# Shaping a nanobody against acyl carrier protein

The target is an acyl carrier protein from Hyphomicrobiales, one of a family of small proteins that carry growing acyl chains between enzymes.

Target sequence: MNVREAVEDAMRQVFPSFTGPVPNELSAADVPGWDSFAHVRLMFEIESRLGCEIDVTQTYEFQDVGELMTHLAGLKHG

Starting nanobody: QVQLVESGGGLVQAGGSLRLSCAASGFFGRPLKVAWYRQAPGKEREWVAAIELFGDVIRYADSVKGRFTISRDNAKNTVYLQMNSLKPEDTAVYYCNVSVMISEGTVERYWGQGTQVTVSA

This is the structural model for those sequences.
């Protein structure tokens, strides 16, 4: 499962009412209900799908999903 | 201090069953996720199953789906992995990983020392 697929699938799991596309510039402000608890749940879902461990604290530095996916791609290949 | 103790491993013939336990104590915070990982000799550690303790969301790796079941006992603060229809390819050290929210948005992760599962043909 590639990084984009994992992120999109995790988004649909954590935010079931969000049915739109997941462009790189999508941020937490664009998704109703994306608070700190939901963010932690989202990271858990992504890491389980990718089989890696995500440093949740580091992910708060990212401005959008594009930055997140770039970081995740580095974990998967690094 | 935090303690995670895996138990329930052992030697079993193919087709057999084992139940692993992950008993947790000493956390400062709220446990939110328990995951099982395994590592076979010469291979990378792989994710097996997870339960999110809020809402009981459960996921399994495709290789174990239908054979393994994760569950919990809140009274004992313990998570179980019931492993049925075991195959030689399931041979590995199984690790418990607990993710704890220690404050809003801050997560700490804890690993057990592992329990050996050996499945003979």

The site is mostly helical. One stretch of the target, from S36 to R49, mixes hydrophobic residues (F37, V40, F44) with polar and charged ones (R41, E45, E47, S48). A loop from G51 to I54 then leads to V56, T57 and Y60.

All structures and outcomes here are computed, and none has been measured. A script chooses the substitutions, applying each set to the best design so far. Residues are numbered sequentially along each chain, without an antibody numbering scheme. The starting nanobody has no reliably predicted position on the target.

## Trial 1: R109Y

The predicted outcome of R109Y for engagement of the target is a loss. The substitution trades a positive charge in CDR3, the nanobody's third binding loop, for an aromatic ring. Neither version can be placed reliably, so contacts cannot explain the result. R109 stays.

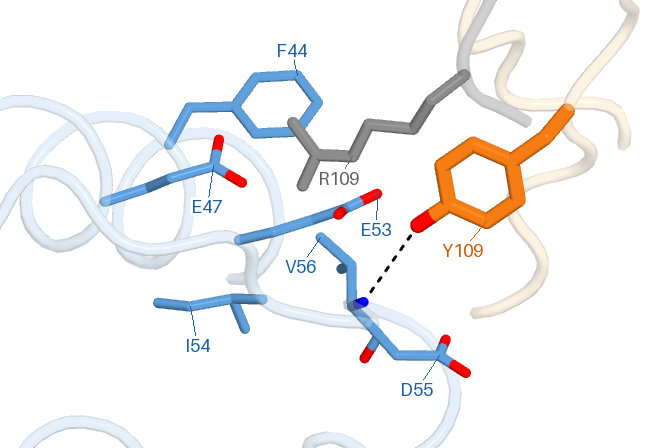
R109Y near target F44, E47, E53 and V56, with the old side chain in gray, the new one in orange and target residues in blue. Here and below, any dashes link polar atoms that lie close in one sampled model; the text counts only contacts that most of the models share.

## Trial 2: A50R

A50R is predicted to be unfavorable for binding. A small methyl group in CDR2 becomes a long, charged side chain, but the binding orientation remains too uncertain to say what it meets. The starting design is kept.

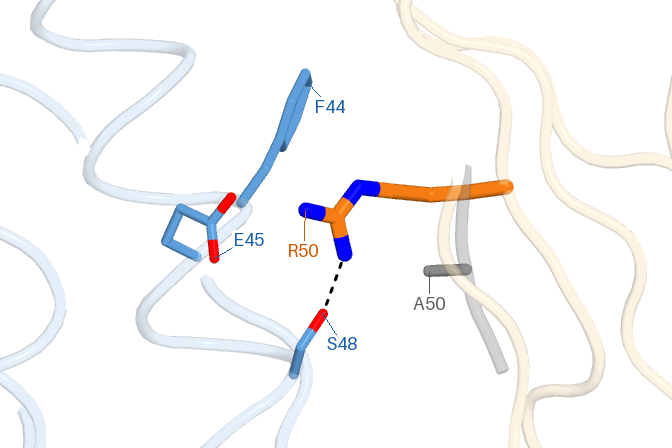
A50R beside target F44, E45 and S48.

## Trial 3: S99I+E104D

For S99I+E104D, computed binding shows a loss relative to the starting design. Both changes are in CDR3, where a small polar residue turns hydrophobic and an acidic one shortens. There is no dependable interface to interpret, and the pair is dropped.

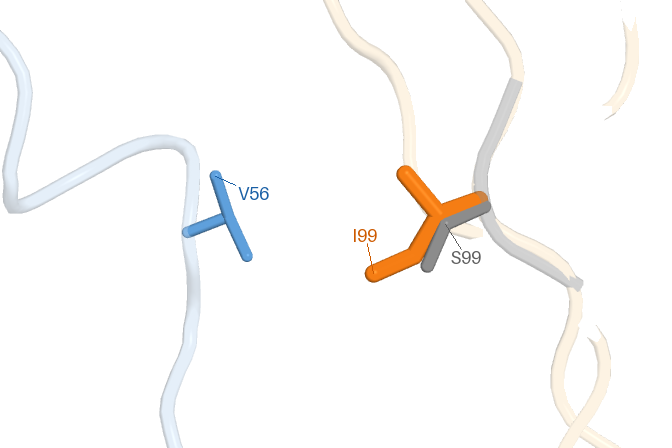
S99I near target V56, with the old binder laid onto the new pose.

## Trial 4: F54K+R109M

Per the model, F54K+R109M probably lowers affinity for the target. CDR2 exchanges an aromatic ring for a positive charge, while CDR3 gives up a charge for a flexible hydrophobic chain. The placement is still unresolved, and neither substitution is kept.

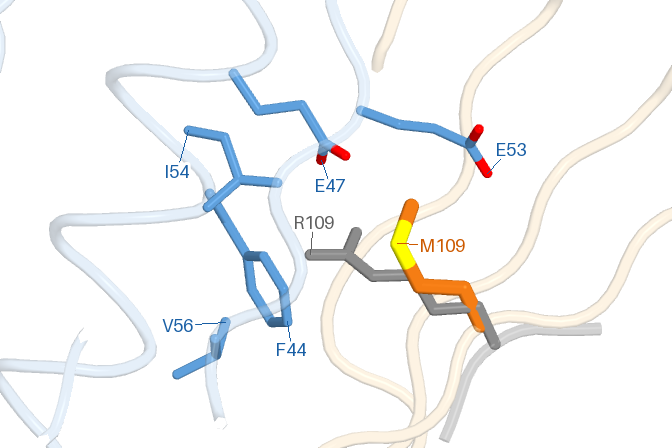
R109M among target F44, E47, E53, I54 and V56.

## Trial 5: G105R+T106V

One would expect G105R+T106V to bind the target more tightly than the starting design. The nanobody now takes a well-defined position, with R105 in CDR3 resting against target Y60 and its neighbor V106 just grazing target T57.

Arginine offers a long chain and a flat charged group that can lie against an aromatic ring, which glycine cannot do. That may explain the gain, although this trial does not separate the substitutions. Both are carried forward.

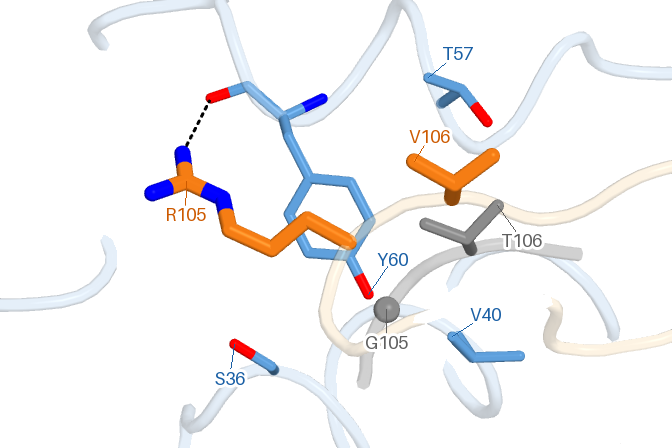
G105R+T106V with target S36, V40, T57 and Y60.

## Trial 6: L32W+E104L

The modelled outcome of L32W+E104L is a large loss in engagement. Beforehand, L32 in CDR1 sits against target F44, and E104 in CDR3 hydrogen-bonds to target S36. Afterward, the nanobody can no longer be placed with confidence. Tryptophan may be too bulky, and leucine's side chain cannot hydrogen-bond, so either could be responsible. Both are discarded.

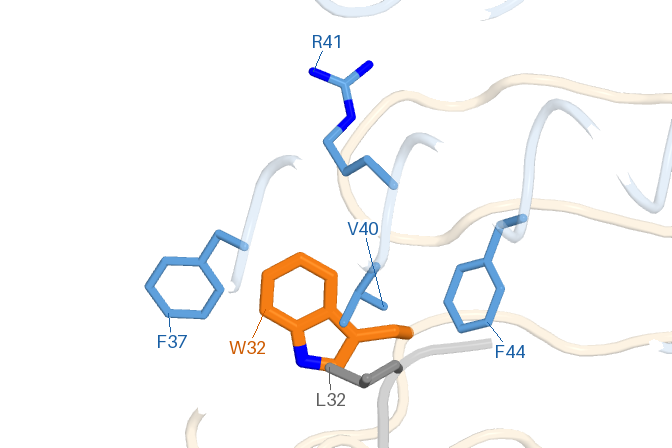
L32W near target F37, V40, R41 and F44.

## Trial 7: K33R+M101W

K33R+M101W is favorable for predicted binding. In CDR1, R33 keeps the lysine's contact with target F44 and its salt bridge to target E47, and adds a hydrogen bond to target S48. In CDR3, M101 meets only target V40, whereas W101 spreads across target S36, F37 and V40.

Elsewhere, binder L32 picks up target F37, and framework residue W111 meets target E53. Wider hydrophobic coverage and the added hydrogen bond could both contribute, and the pair joins the best design so far.

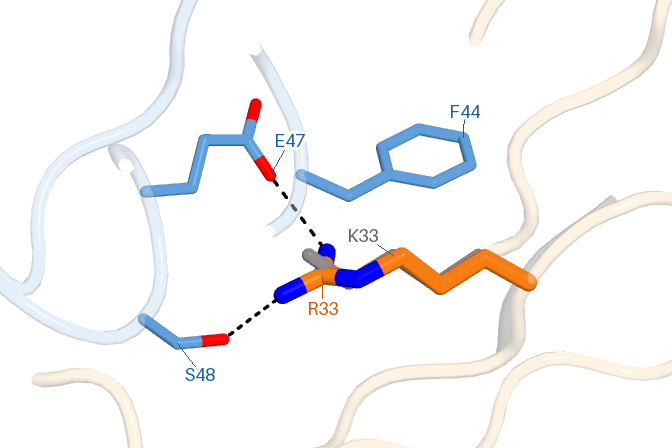
K33R alongside target F44, E47 and S48.

## Trial 8: R109K

For R109K, the computed result is a gain in binding over the best design so far. This CDR3 lysine does what the arginine did, forming a salt bridge with target E47, leaning on target E53 and hydrogen-bonding to the backbone of target I54.

The difference appears nearby. Binder Y37 gains a hydrogen bond to the backbone of target E53, and binder N97 and W111 also hydrogen-bond to that glutamate. Perhaps lysine's smaller tip lets these neighbors settle against the target loop while preserving the charge. K109 is kept.

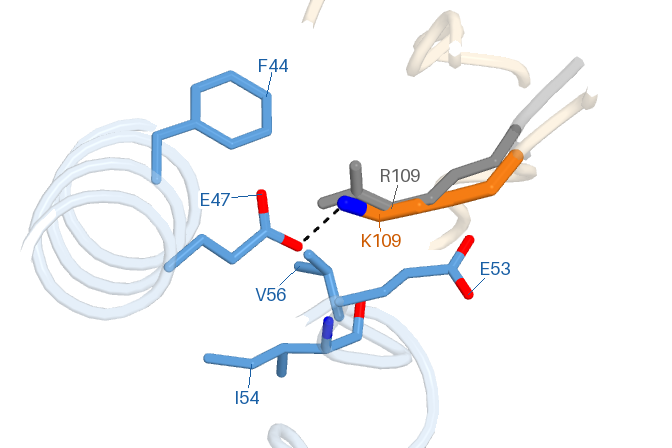
R109K with target F44, E47, E53, I54 and V56.

## Trial 9: R105G

According to the model, R105G probably weakens affinity. Restoring glycine removes the CDR3 side chain that lies against target Y60, and the backbone hydrogen-bonds to target S36 instead. Binder F54 and E104 gain packing against target R41 and S36, respectively, but binder N97 loses its hydrogen bond to target E53.

Because binder V106 is unchanged, this reversal isolates the arginine and suggests that it helps in its own right. R105 stays.

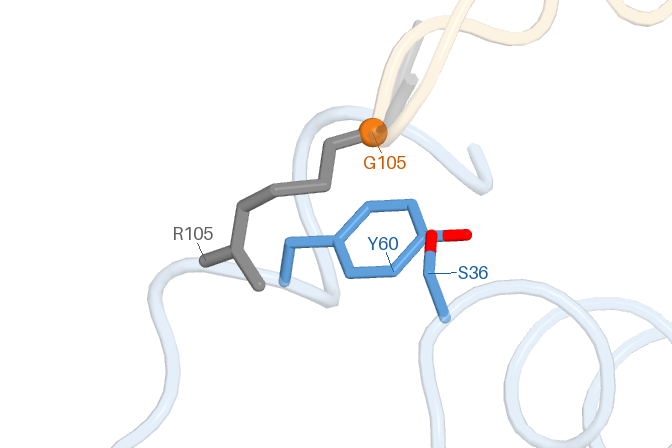
R105G near target S36 and Y60.

## Trial 10: R59N+V107L

One would expect R59N+V107L to bind far more weakly than the best design so far. In CDR2, N59 still touches target S48 but lacks the arginine's salt bridge to target E45. In CDR3, L107 retains target V56 and reaches target V40 and F44, but the backbone hydrogen bond to target T57 disappears.

Binder Y37 and N97 also lose their hydrogen bonds to target E53, which gains a salt bridge with binder R45. The extra hydrophobic contact apparently cannot make up for the lost polar pairings. The pair is rejected.

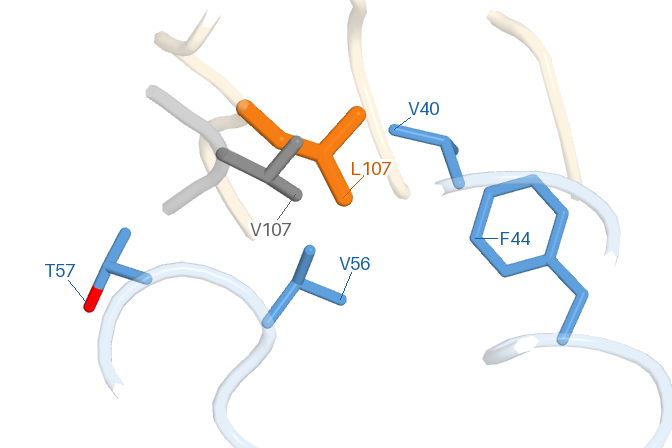
V107L among target V40, F44, V56 and T57.

## Trial 11: R59L+V106D

The predicted effect of R59L+V106D on engagement is a large loss. The complex no longer has a trustworthy arrangement. Leucine cannot replace the salt bridge from binder R59 to target E45, and aspartate brings a negative charge to a CDR3 position that brushes T57 on an already acidic target. Either might hurt, and neither is kept.

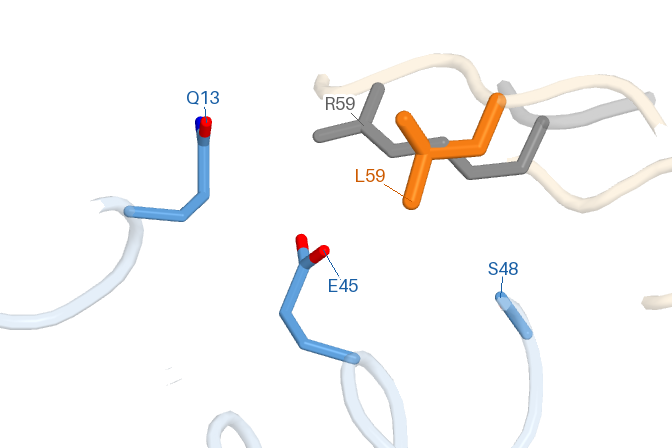
R59L beside target Q13, E45 and S48.

## Trial 12: A50S+S99N

A50S+S99N is computed to be unfavorable for binding. Binder position 50 loses its faint contact with target S48, while N99 lies against target F44 much as the serine did.

The polar network shifts around them. Binder R33 loses its packing against target E47 and its hydrogen bond to target S48. Binder Y37 switches its hydrogen bond from the backbone of target E53 to target E47, and binder K109 gains a salt bridge to target E53. This seems a poor exchange, and the pair is dropped.

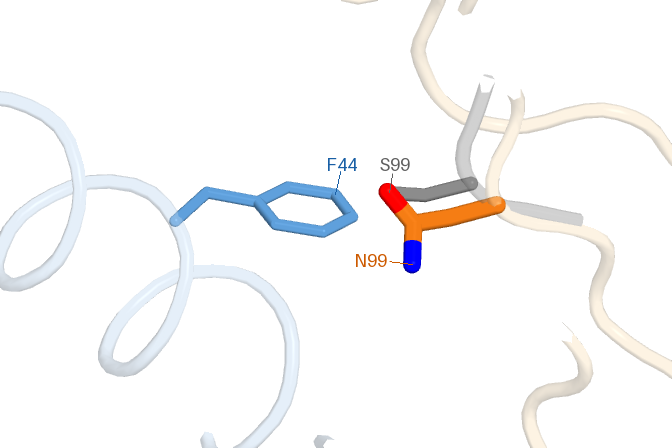
S99N next to target F44.

## Trial 13: A50V

For A50V, modelled binding shows a large loss relative to the best design so far. Valine, like alanine, only skims target S48, and binder F54 gains contact with target R41. These contacts do not explain the drop. One possibility is that a branched side chain crowds its own neighbors at the base of CDR2. A50 stays.

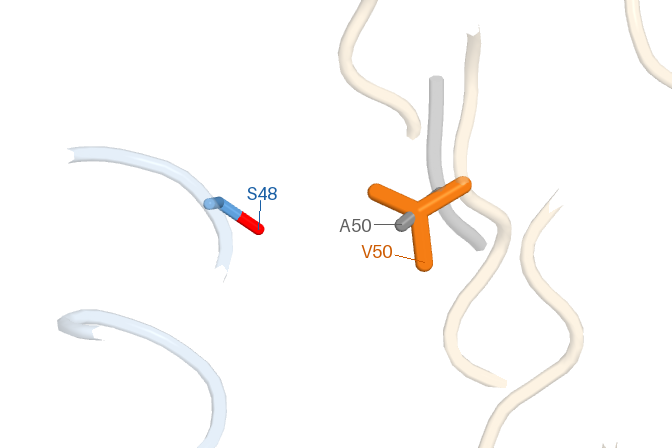
A50V next to target S48.

## Trial 14: E52Y+V107I

Per the model, E52Y+V107I probably lowers affinity sharply. The CDR2 change looks attractive locally, since Y52 keeps target F44, removes a negative charge near target E45, touches target S48 and hydrogen-bonds to target E47.

However, I107 meets target V40 in place of V56 and loses the backbone hydrogen bond to target T57. Target S48 also loses its hydrogen bond from binder R33 and its packing with binder W47. Both larger residues tried at binder position 107 lose the same backbone bond, hinting that valine fits better, though neither is tested alone. The pair is discarded.

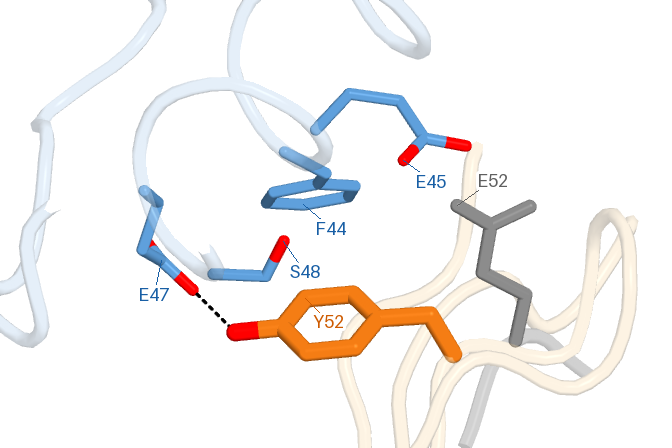
E52Y with target F44, E45, E47 and S48.

## Trial 15: R59A+E104A

R59A+E104A would be expected to bind much more weakly than the best design so far. Binder A59 has no salt bridge to target E45 and hardly reaches target S48. Binder A104 gives up the hydrogen bond to target S36, and its backbone bonds to target Y60 instead. The link from binder N97 to target E53 also goes. Removing these polar side chains plausibly costs too much, so both are retained.

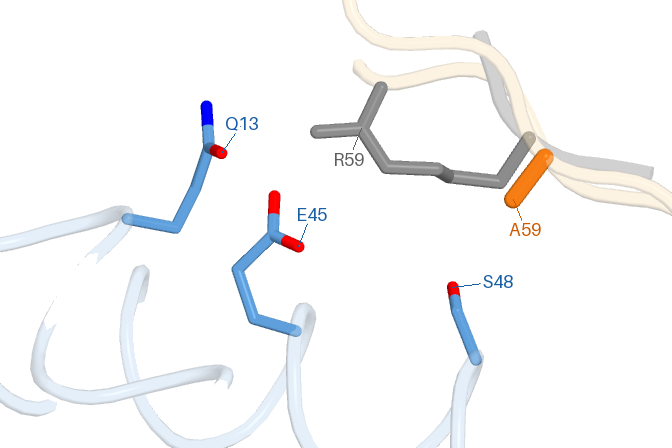
R59A near target Q13, E45 and S48.

## Trial 16: A50R

The predicted outcome of A50R, now made on a design with a defined interface, is a large loss. Where alanine scarcely meets target S48, arginine hydrogen-bonds to it, lies against target F44 and forms a salt bridge with target E45. Binder F54 also gains target R41, and binder K109 pairs with target E53.

Yet binder R33 loses its packing on target E47 and its bond to target S48, and binder Y37 lets go of the target E53 backbone. The arginine may be making contacts at its neighbors' expense. Every replacement for A50 is larger and fares worse, which suggests limited room. Alanine is kept.

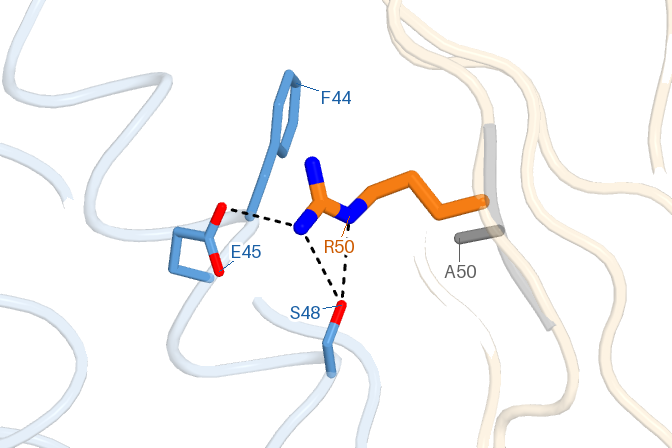
A50R among target F44, E45 and S48.

## Trial 17: R33Y

R33Y is predicted to be favorable for binding. This CDR1 tyrosine keeps the packing against target F44 and E47 and extends it to target V40. A hydrogen bond to target E47 replaces the salt bridge, and the bond to target S48 is lost.

Nearby, binder L32 moves from target F44 to V40, binder A50 takes over from S99 against target F44, and binder F54 meets target R41. Tyrosine seems suited to this boundary, with a ring for the hydrophobic patch and a hydroxyl for its acidic edge. Y33 is carried forward.

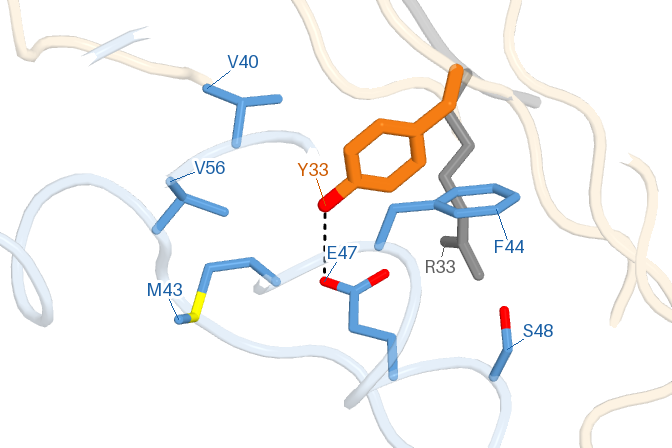
R33Y with target V40, M43, F44, E47 and S48.

## Trial 18: I51L

For I51L, computed binding falls below that of the best design so far. The CDR2 isoleucine only brushes target F44, and leucine makes no consistent target contact.

The effect is therefore probably indirect. Binder L32 and Y33 both lose target V40, and Y33 loses its hydrogen bond to target E47. New packing by binder L32 and S99 on target F44, and by binder E52 on target E45, apparently does not compensate. I51 stays.

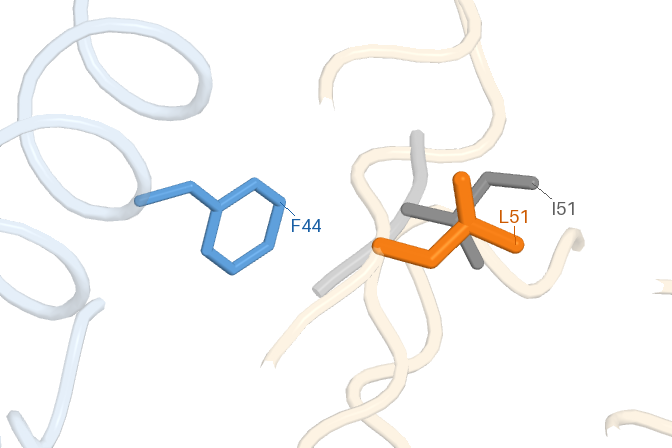
I51L near target F44.

## Trial 19: Y33L+F54L

The model indicates that Y33L+F54L probably lowers affinity a great deal. Binder L33 still meets target F44 and E47 but loses target V40 and the hydrogen bond to E47. Binder L54 keeps the phenylalanine's partners, target F37 and R41.

Binder L32, Y37 and A50 lose their packing against target V40, C52 and F44, respectively, while binder S99 regains F44. The contacts point toward position 33, but losing the ring at 54 may matter too. Neither substitution is kept.

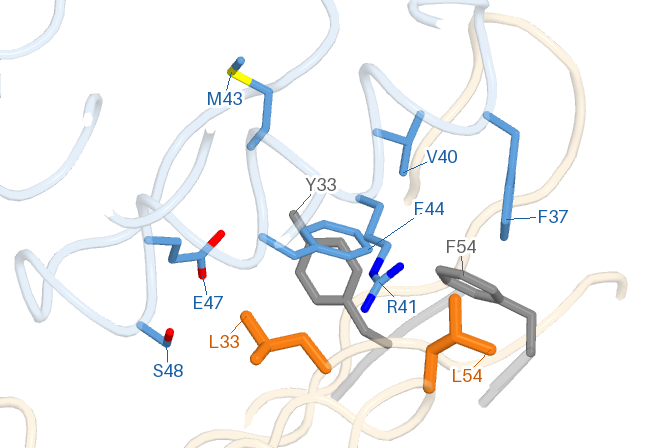
Y33L+F54L among target F37, V40, R41, F44 and E47.

## The best design overall

The best design comes from trial 17 and carries K33Y+M101W+G105R+T106V+R109K relative to the start. Its predicted binding is far better, and its interface is modelled with confidence.

Final sequence: QVQLVESGGGLVQAGGSLRLSCAASGFFGRPLYVAWYRQAPGKEREWVAAIELFGDVIRYADSVKGRFTISRDNAKNTVYLQMNSLKPEDTAVYYCNVSVWISERVVEKYWGQGTQVTVSA

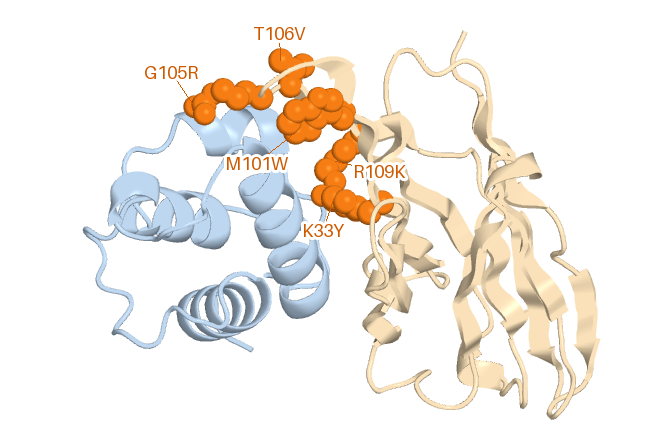
The whole final complex, with the target in pale blue, the binder in pale orange and the side chains that differ from the start as orange spheres.

## What this target wants from a binder

The predictions favor aromatic cover over the target's hydrophobic patch of F37, V40 and F44. Binder Y33, F54 and W101 supply it, helped by L32. The clearest evidence is for tyrosine at 33, which also hydrogen-bonds to target E47.

Around that patch, they favor positive and polar partners for the target's acidic residues. Binder K109 pairs with target E47 and does better than arginine, while binder Y37, N97 and W111 hydrogen-bond to target E53. Binder R59 pairs with target E45, and every variant lacking it fares far worse, although each carries another substitution too.

Along CDR3, the predictions favor arginine at 105 against target Y60. Paired trials more tentatively support keeping binder E104 for target S36, and binder V107 for target V56 and T57.

They disfavor anything tried in place of alanine at binder position 50, leucine at 51, and exchanging the rings at 33 and 54 together for leucines. They also warn against larger side chains that gain contacts of their own while established hydrogen bonds around them are lost.